The target was a Rap1a immunity protein domain-containing protein from Acetobacteraceae.

Target sequence: MRPRTWGAIVAGLWGASTGAGWTAVTEDQFHLRNLGDLVALCSATQSDPLYTAASNFCHGFAVGVVQTMQQEEAARKSRPLFCLPTPMPSRNEAVASFVSWAQANPGQMSQPAPDGLAAYLSQQYPCAGKR

Starting nanobody, numbered sequentially: QVQLQESGGGLVQAGGSLRLSCAASGSILSALFAGWYRQAPGKEREFVAAIFSGGSTNYADSVKGRFTISRDNAKNTVYLQMNSLKPEDTAVYYCAVLRRSSGFSLYWGQGTQVTVSS

Predicted starting complex, target first:
Amino acid sequence: MRPRTWGAIVAGLWGASTGAGWTAVTEDQFHLRNLGDLVALCSATQSDPLYTAASNFCHGFAVGVVQTMQQEEAARKSRPLFCLPTPMPSRNEAVASFVSWAQANPGQMSQPAPDGLAAYLSQQYPCAGKR
Amino acid sequence: QVQLQESGGGLVQAGGSLRLSCAASGSILSALFAGWYRQAPGKEREFVAAIFSGGSTNYADSVKGRFTISRDNAKNTVYLQMNSLKPEDTAVYYCAVLRRSSGFSLYWGQGTQVTVSS
Repeated sequence: MRPRTWGAIVAGLWGASTGAGWTAVTEDQFHLRNLGDLVALCSATQSDPLYTAASNFCHGFAVGVVQTMQQEEAARKSRPLFCLPTPMPSRNEAVASFVSWAQANPGQMSQPAPDGLAAYLSQQYPCAGKR
Repeated sequence: QVQLQESGGGLVQAGGSLRLSCAASGSILSALFAGWYRQAPGKEREFVAAIFSGGSTNYADSVKGRFTISRDNAKNTVYLQMNSLKPEDTAVYYCAVLRRSSGFSLYWGQGTQVTVSS
């Protein structure tokens, strides 16, 4: 029987630091200095060491922005900025939609994170025109 | 406070063109975006096009390649050039501006009718 000679390839692959080298999440991104930081948190993959923190932060931030905007609109009796559908998409579906939108609008990544999220919500979830 | 006034709507044959204008009473330089929405009778209002503060644009799939949004910051005016118009483009067109002030405020114009006949 012949032994295997697979080991000769090992050195080349790790030196390339394949595209898996993008650690989408860093500790600084939790400061949410701009929309790009939020997109990075929302885009974290399960292989990221910070995945659980990033995913929960992304969802919690979005909920906070939505609720604050809706409370301000109700208090002012102003026309809503956006209208969430019934039934609502899952949080994961909404996050994927947001990430996809932001990637199609890369010039927006330097905006403040709440501002970019507000712009996304107003575009993606239009209200019925009766009101 | 921003007040918006649309103009340029009207009746046009299919395949024709119209240019909508949205004049703002205040500066749109601080707007997060300015955009166009439309609503046909009995239907939900739908997104048409937006131009963001950084100059990037976004379009509904149904209008890509036919419509172009632009702005003139000196005139505080947003434009929608509509080419290759179809009967399904018939709607009231609304200008919208999203601003950050003491919160997020979305300002709307009163709308301008666009009617595309076959």

All structures, and all gains, losses and ties in binding, were computed rather than measured.

## Mutant 1

Phe104Met replaced an aromatic ring in the binder's CDR3 with a flexible side chain. The starting design, which served as the first template, had no reliable pose, so its contacts were unknown. The mutant was predicted to perform worse than the template.

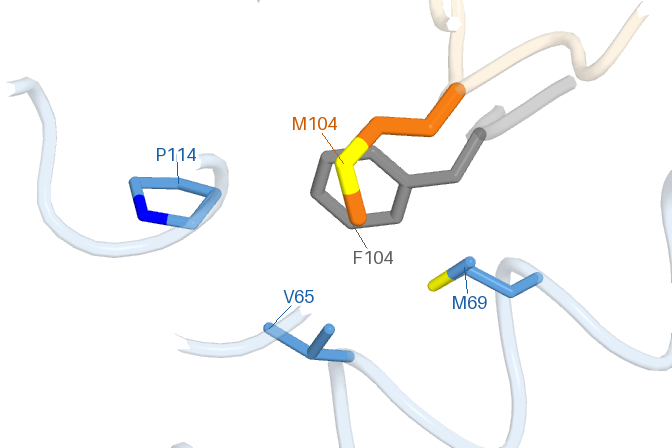
Phe104Met near target Val65, Met69 and Pro114, with the old binder overlaid on the new pose (old side chain gray, new orange, target residues blue). The close-ups each come from a single predicted structure, whose polar contacts are dashed; the text follows the consensus of the predictions, so the two can differ.

## Mutant 2

Phe33Leu/Phe104Pro removed aromatic rings from CDR1 and CDR3. In the model, it behaved as a compromised binder. Proline restricts a loop's backbone, but neither substitution could be blamed individually.

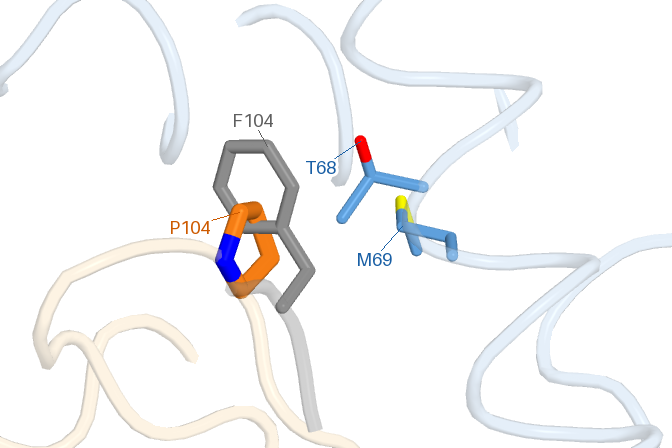
Phe104Pro, overlaid on the new pose, with target Thr68 and Met69.

## Mutant 3

Consider Leu98Ser, which made a hydrophobic CDR3 residue small and polar. Relative to the template, predicted affinity was lowered, possibly through the loss of nonpolar surface.

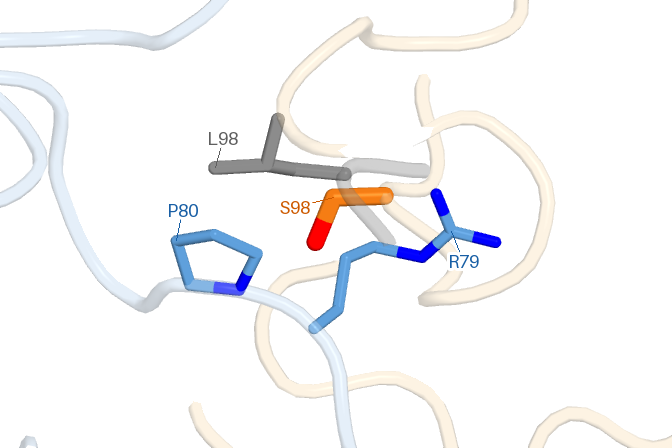
Leu98Ser, overlaid on the new pose, with target Arg79 and Pro80.

## Mutant 4

Phe104Ser exchanged the CDR3 ring for a small hydroxyl-bearing side chain. The mutant was dropped, as it was predicted to bind worse. Together with Phe104Met, this suggested that the ring was useful.

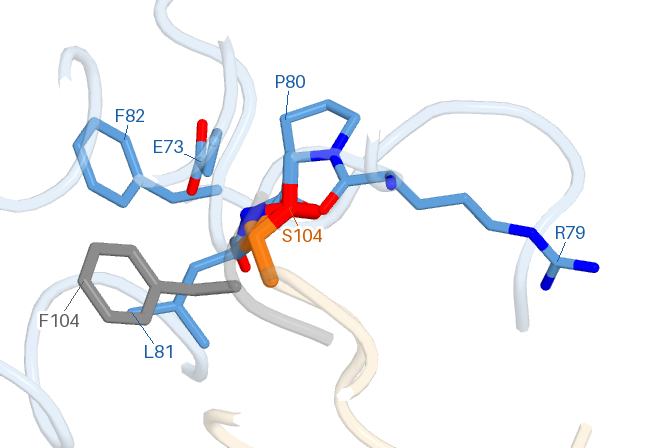
Phe104Ser, overlaid on the new pose, with target Glu73, Leu81 and Phe82.

## Mutant 5

Modeled here was Phe33Ser/Gly103Ala, which removed a CDR1 ring and added a methyl group to CDR3. It appeared to impair binding, with no dependable pose to show why.

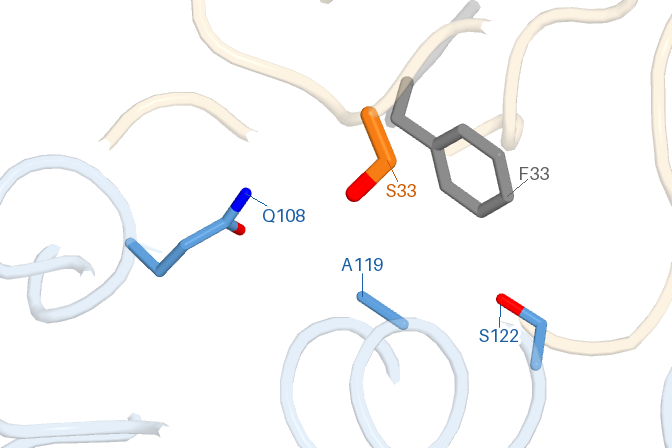
Phe33Ser with target Gln108, Ala119 and Ser122.

## Mutant 6

Phe52Leu/Arg100Ser/Leu106Arg removed a CDR2 ring and moved a positive charge along CDR3. Against the target, its computed performance fell below the template's. The three effects could not be separated.

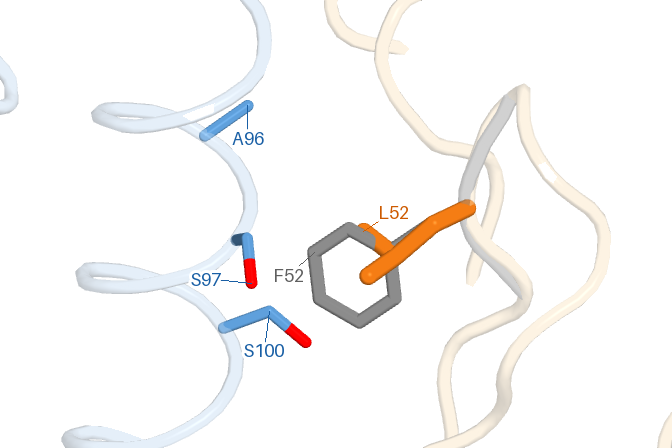
Phe52Leu, overlaid on the new pose, with target Ala96, Ser97 and Ser100.

## Mutant 7

Ser53Arg/Asn58Gly/Leu98Ala added a charge to CDR2 and cut back one side chain each in CDR2 and CDR3. It behaved as a weaker binder in the prediction, and its placement remained uncertain.

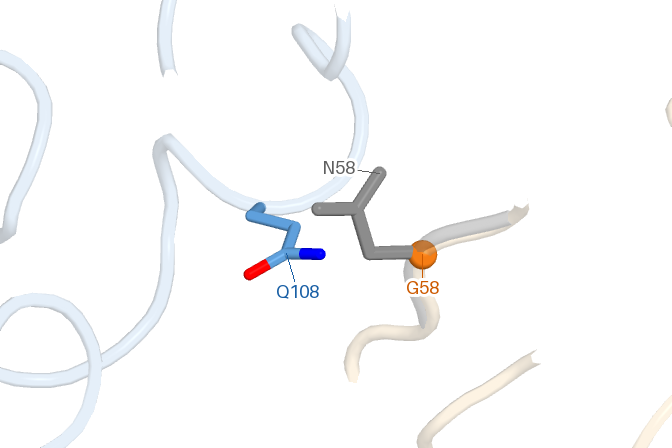
Asn58Gly, overlaid on the new pose, with target Gln108.

## Mutant 8

Consider Phe33Thr/Phe104His, which put more polar residues in place of two phenylalanines. Expected affinity was lowered, as in each earlier mutant lacking either one.

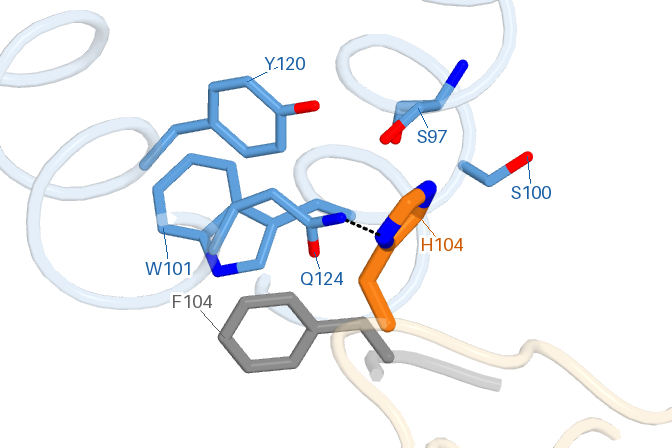
Phe104His, overlaid on the new pose, with target Trp101, Tyr120 and Gln124.

## Mutant 9

Ser102Glu introduced a longer, negatively charged side chain into CDR3. The mutant was discarded for poorer predicted binding, which no reliable contacts were available to explain.

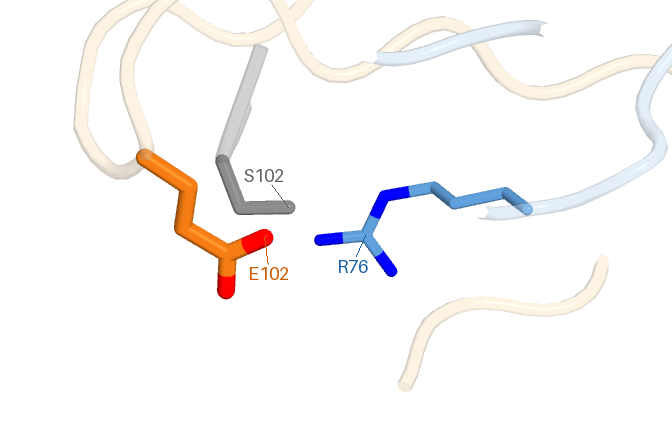
Ser102Glu with target Arg76.

## Mutant 10

Modeled next was Ser102Gly, which removed the same side chain altogether. It appeared to enhance binding and became the template. The binder now had an interpretable pose, although Gly102 made no persistent contact with the target. Since glutamate had done harm here, the loop may have needed room or backbone freedom.

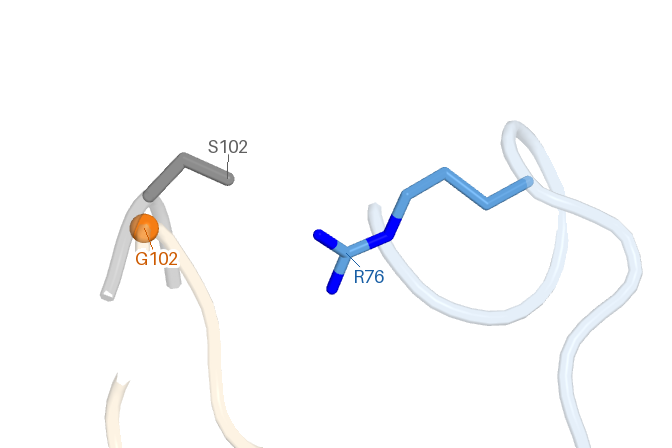
Ser102Gly with target Arg76.

## Mutant 11

Leu98Ile/Ser101Leu/Phe104Tyr altered three CDR3 residues. Leu98 had rested against target Leu81, Ala118 and Ala119, while Ser101 had no stable partner. Phe104 had lain against target Met69, Leu81, Pro114, Asp115 and Ala118. The mutant was predicted to perform far better than the template and replaced it.

Tyr104 kept most of the ring's packing and added hydrogen bonds to target Asp115 and to the backbone of Pro114 and Asp115. Ile98 touched only target Leu81, and Leu101 had no lasting contact. Elsewhere, binder Leu32 gained packing against target Ala118 and Ala119, and binder Phe33 against target Gln123. A hydroxyl anchoring the ring at the polar edge of a hydrophobic patch was a plausible explanation, but the tyrosine was never tested alone.

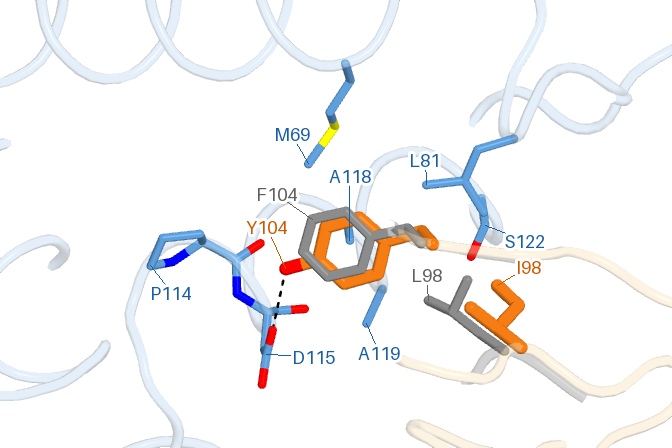
Phe104Tyr and Leu98Ile with target Met69, Leu81, Pro114, Asp115, Ala118 and Ala119.

## Mutant 12

Phe52His changed a CDR2 ring that had contacted target Gln108 and Ala119. In the model, it behaved as a binder about equivalent to the template, which was retained.

His52 still met target Gln108 and formed a hydrogen bond to Gln123. Binder Ser56 reached target Gly107, while binder Leu32 lost target Ala118 and Ala119. The new interactions may have roughly repaid the lost hydrophobic packing.

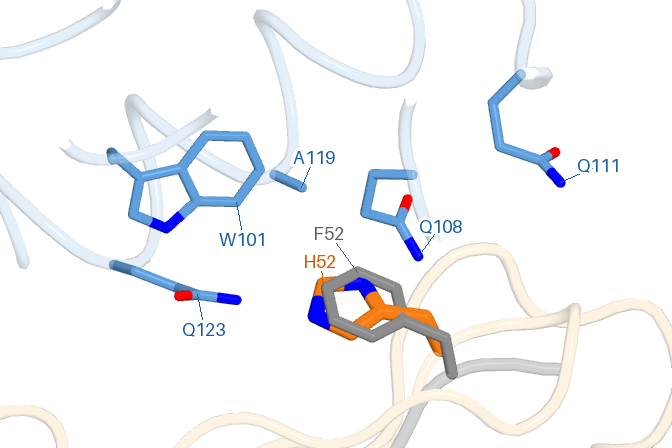
Phe52His with target Trp101, Gln108, Ala119 and Gln123.

## Mutant 13

Consider Leu32Phe, which enlarged a CDR1 residue lying against target Asp115, Ala118 and Ala119. Relative to the template, predicted affinity was lowered.

Phe32 kept only the Asp115 contact. Mutant 12 had lost the same alanine contacts without a net penalty, so the rigid ring may also have fitted poorly against the target helix.

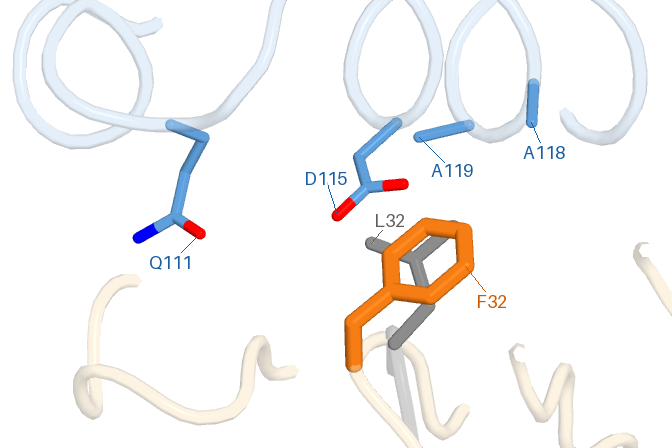
Leu32Phe with target Gln111, Asp115, Ala118 and Ala119.

## Mutant 14

Ala34Val enlarged a CDR1 residue that had no consistent contact with the target. The mutant was kept as the new template, since it was predicted to bind better.

Val34 made no such contact either, but binder Ser105 gained a hydrogen bond to target Arg76. The benefit was probably indirect, perhaps from fuller packing within the nanobody that adjusted CDR3.

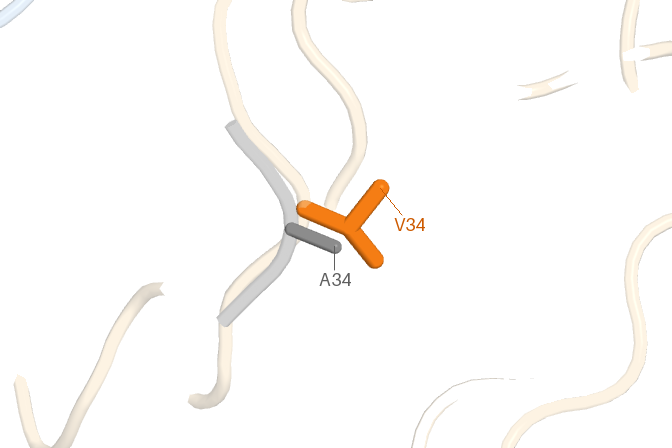
Ala34Val, with no target residue near enough to be drawn.

## Mutant 15

Modeled in this case was Asn58Thr/Ser105Val. In CDR2, Asn58 had touched target Asn105 and hydrogen-bonded to it and to Gln123. In CDR3, Ser105 had bonded to target Arg76. The pair appeared to impair binding severely.

The binder shifted on the target. Thr58 only grazed target Arg79, and Val105 had no steady partner. Binder Phe33 lost target Ala119, and binder Tyr104 lost its bond to the backbone of target Pro114. Threonine is shorter than asparagine and valine lacks a hydroxyl, so either substitution could have removed a polar anchor for the pose.

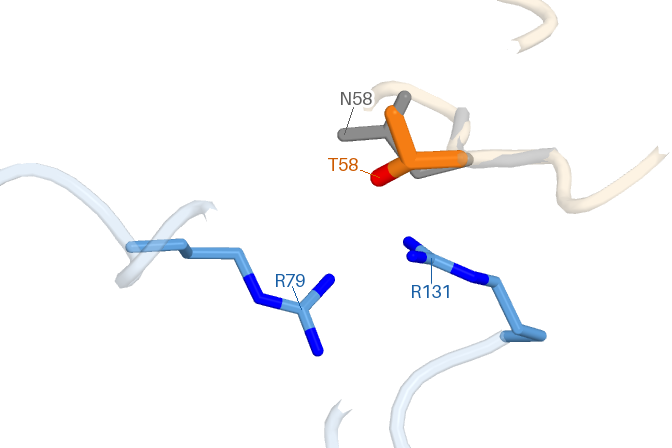
Asn58Thr, overlaid on the new pose, with target Arg79 and Arg131.

## Mutant 16

Leu29Ala/Ile98Leu shortened a CDR1 residue with no regular target contact and restored leucine where Ile98 had touched target Leu81. The mutant was predicted to outperform the template and was carried forward.

Leu98 now sat against target Ala118 and Ala119. Binder Tyr37 gained packing with target Ser122, binder Phe52 traded target Ala119 for Trp101, and binder Leu106 lost target Leu81. Leucine, which branches farther from the backbone, may have suited the helix's small alanines better. If so, Ile98 had merely been a passenger in Mutant 11, although Leu29Ala could also have supplied the gain.

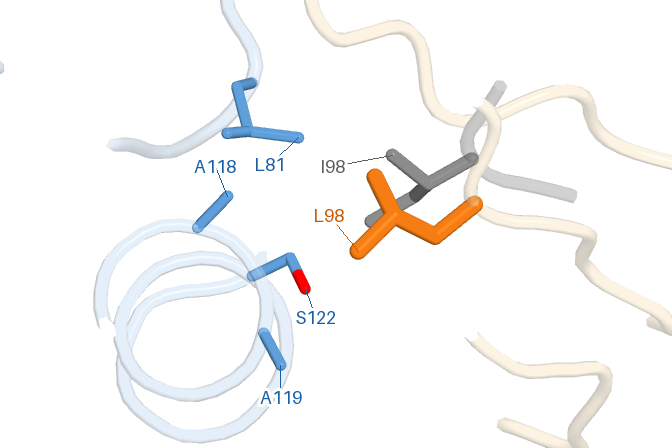
Ile98Leu with target Leu81, Ala118, Ala119 and Ser122.

## Mutant 17

Phe52Thr removed the CDR2 ring that lay against target Trp101 and Gln108. It behaved as a compromised binder in the prediction.

Thr52 scarcely reached target Gln108, binder Ser56 lost its hydrogen bond to that residue, and binder Tyr37 lost its packing with target Ser122. Because histidine had been tolerated, the likely problem was the missing ring more than the added polarity.

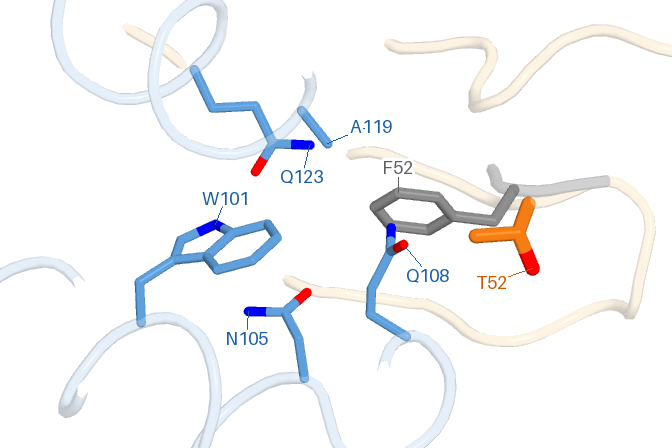
Phe52Thr with target Trp101, Asn105, Gln108, Ala119 and Gln123.

## The resulting design

Mutant 16 was the best design, with a confidently modeled interface and far better predicted binding than the start. It carried Leu29Ala/Ala34Val/Ser101Leu/Ser102Gly/Phe104Tyr.

Final sequence: QVQLQESGGGLVQAGGSLRLSCAASGSIASALFVGWYRQAPGKEREFVAAIFSGGSTNYADSVKGRFTISRDNAKNTVYLQMNSLKPEDTAVYYCAVLRRLGGYSLYWGQGTQVTVSS

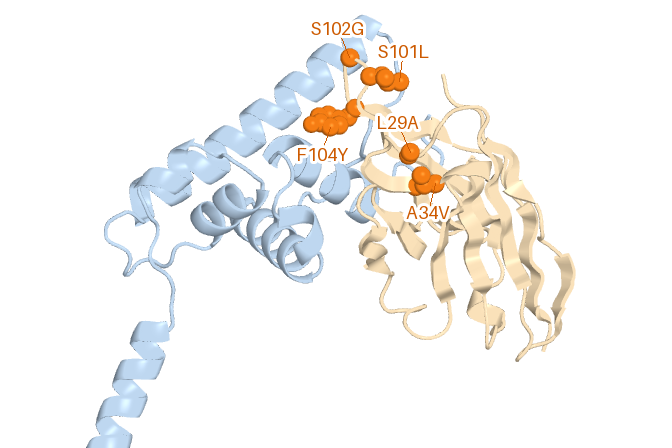
The final complex, with the target pale blue, the binder pale orange and side chains that differ from the start as orange spheres.

The predictions favor a binder that covers the target's helical surface from Pro114 to Gln123 with hydrophobic side chains flanked by hydrogen bonds. At binder position 104 they favor tyrosine, which packs against target Met69, Pro114 and Ala118 and bonds to Asp115. Leucines suit binder positions 32 and 98, against target Asp115 and the Ala118–Ala119 pair respectively, and position 52 suits a ring beside target Trp101 and Gln108. Binder Phe33 and framework Phe47 add aromatic packing at target Gln123. Binder Tyr37, Ser56 and Asn58 supply hydrogen bonds to the target's Ser122 backbone, Gln108 and Gln123, respectively.

Outside the direct contacts, the predictions favor glycine at binder position 102 and valine at 34. They argue against a bulky ring at 32, serine at 98, glutamate at 102, removing the rings at 52 or 104, and giving up the hydrogen bonds of binder Asn58 and Ser105 together.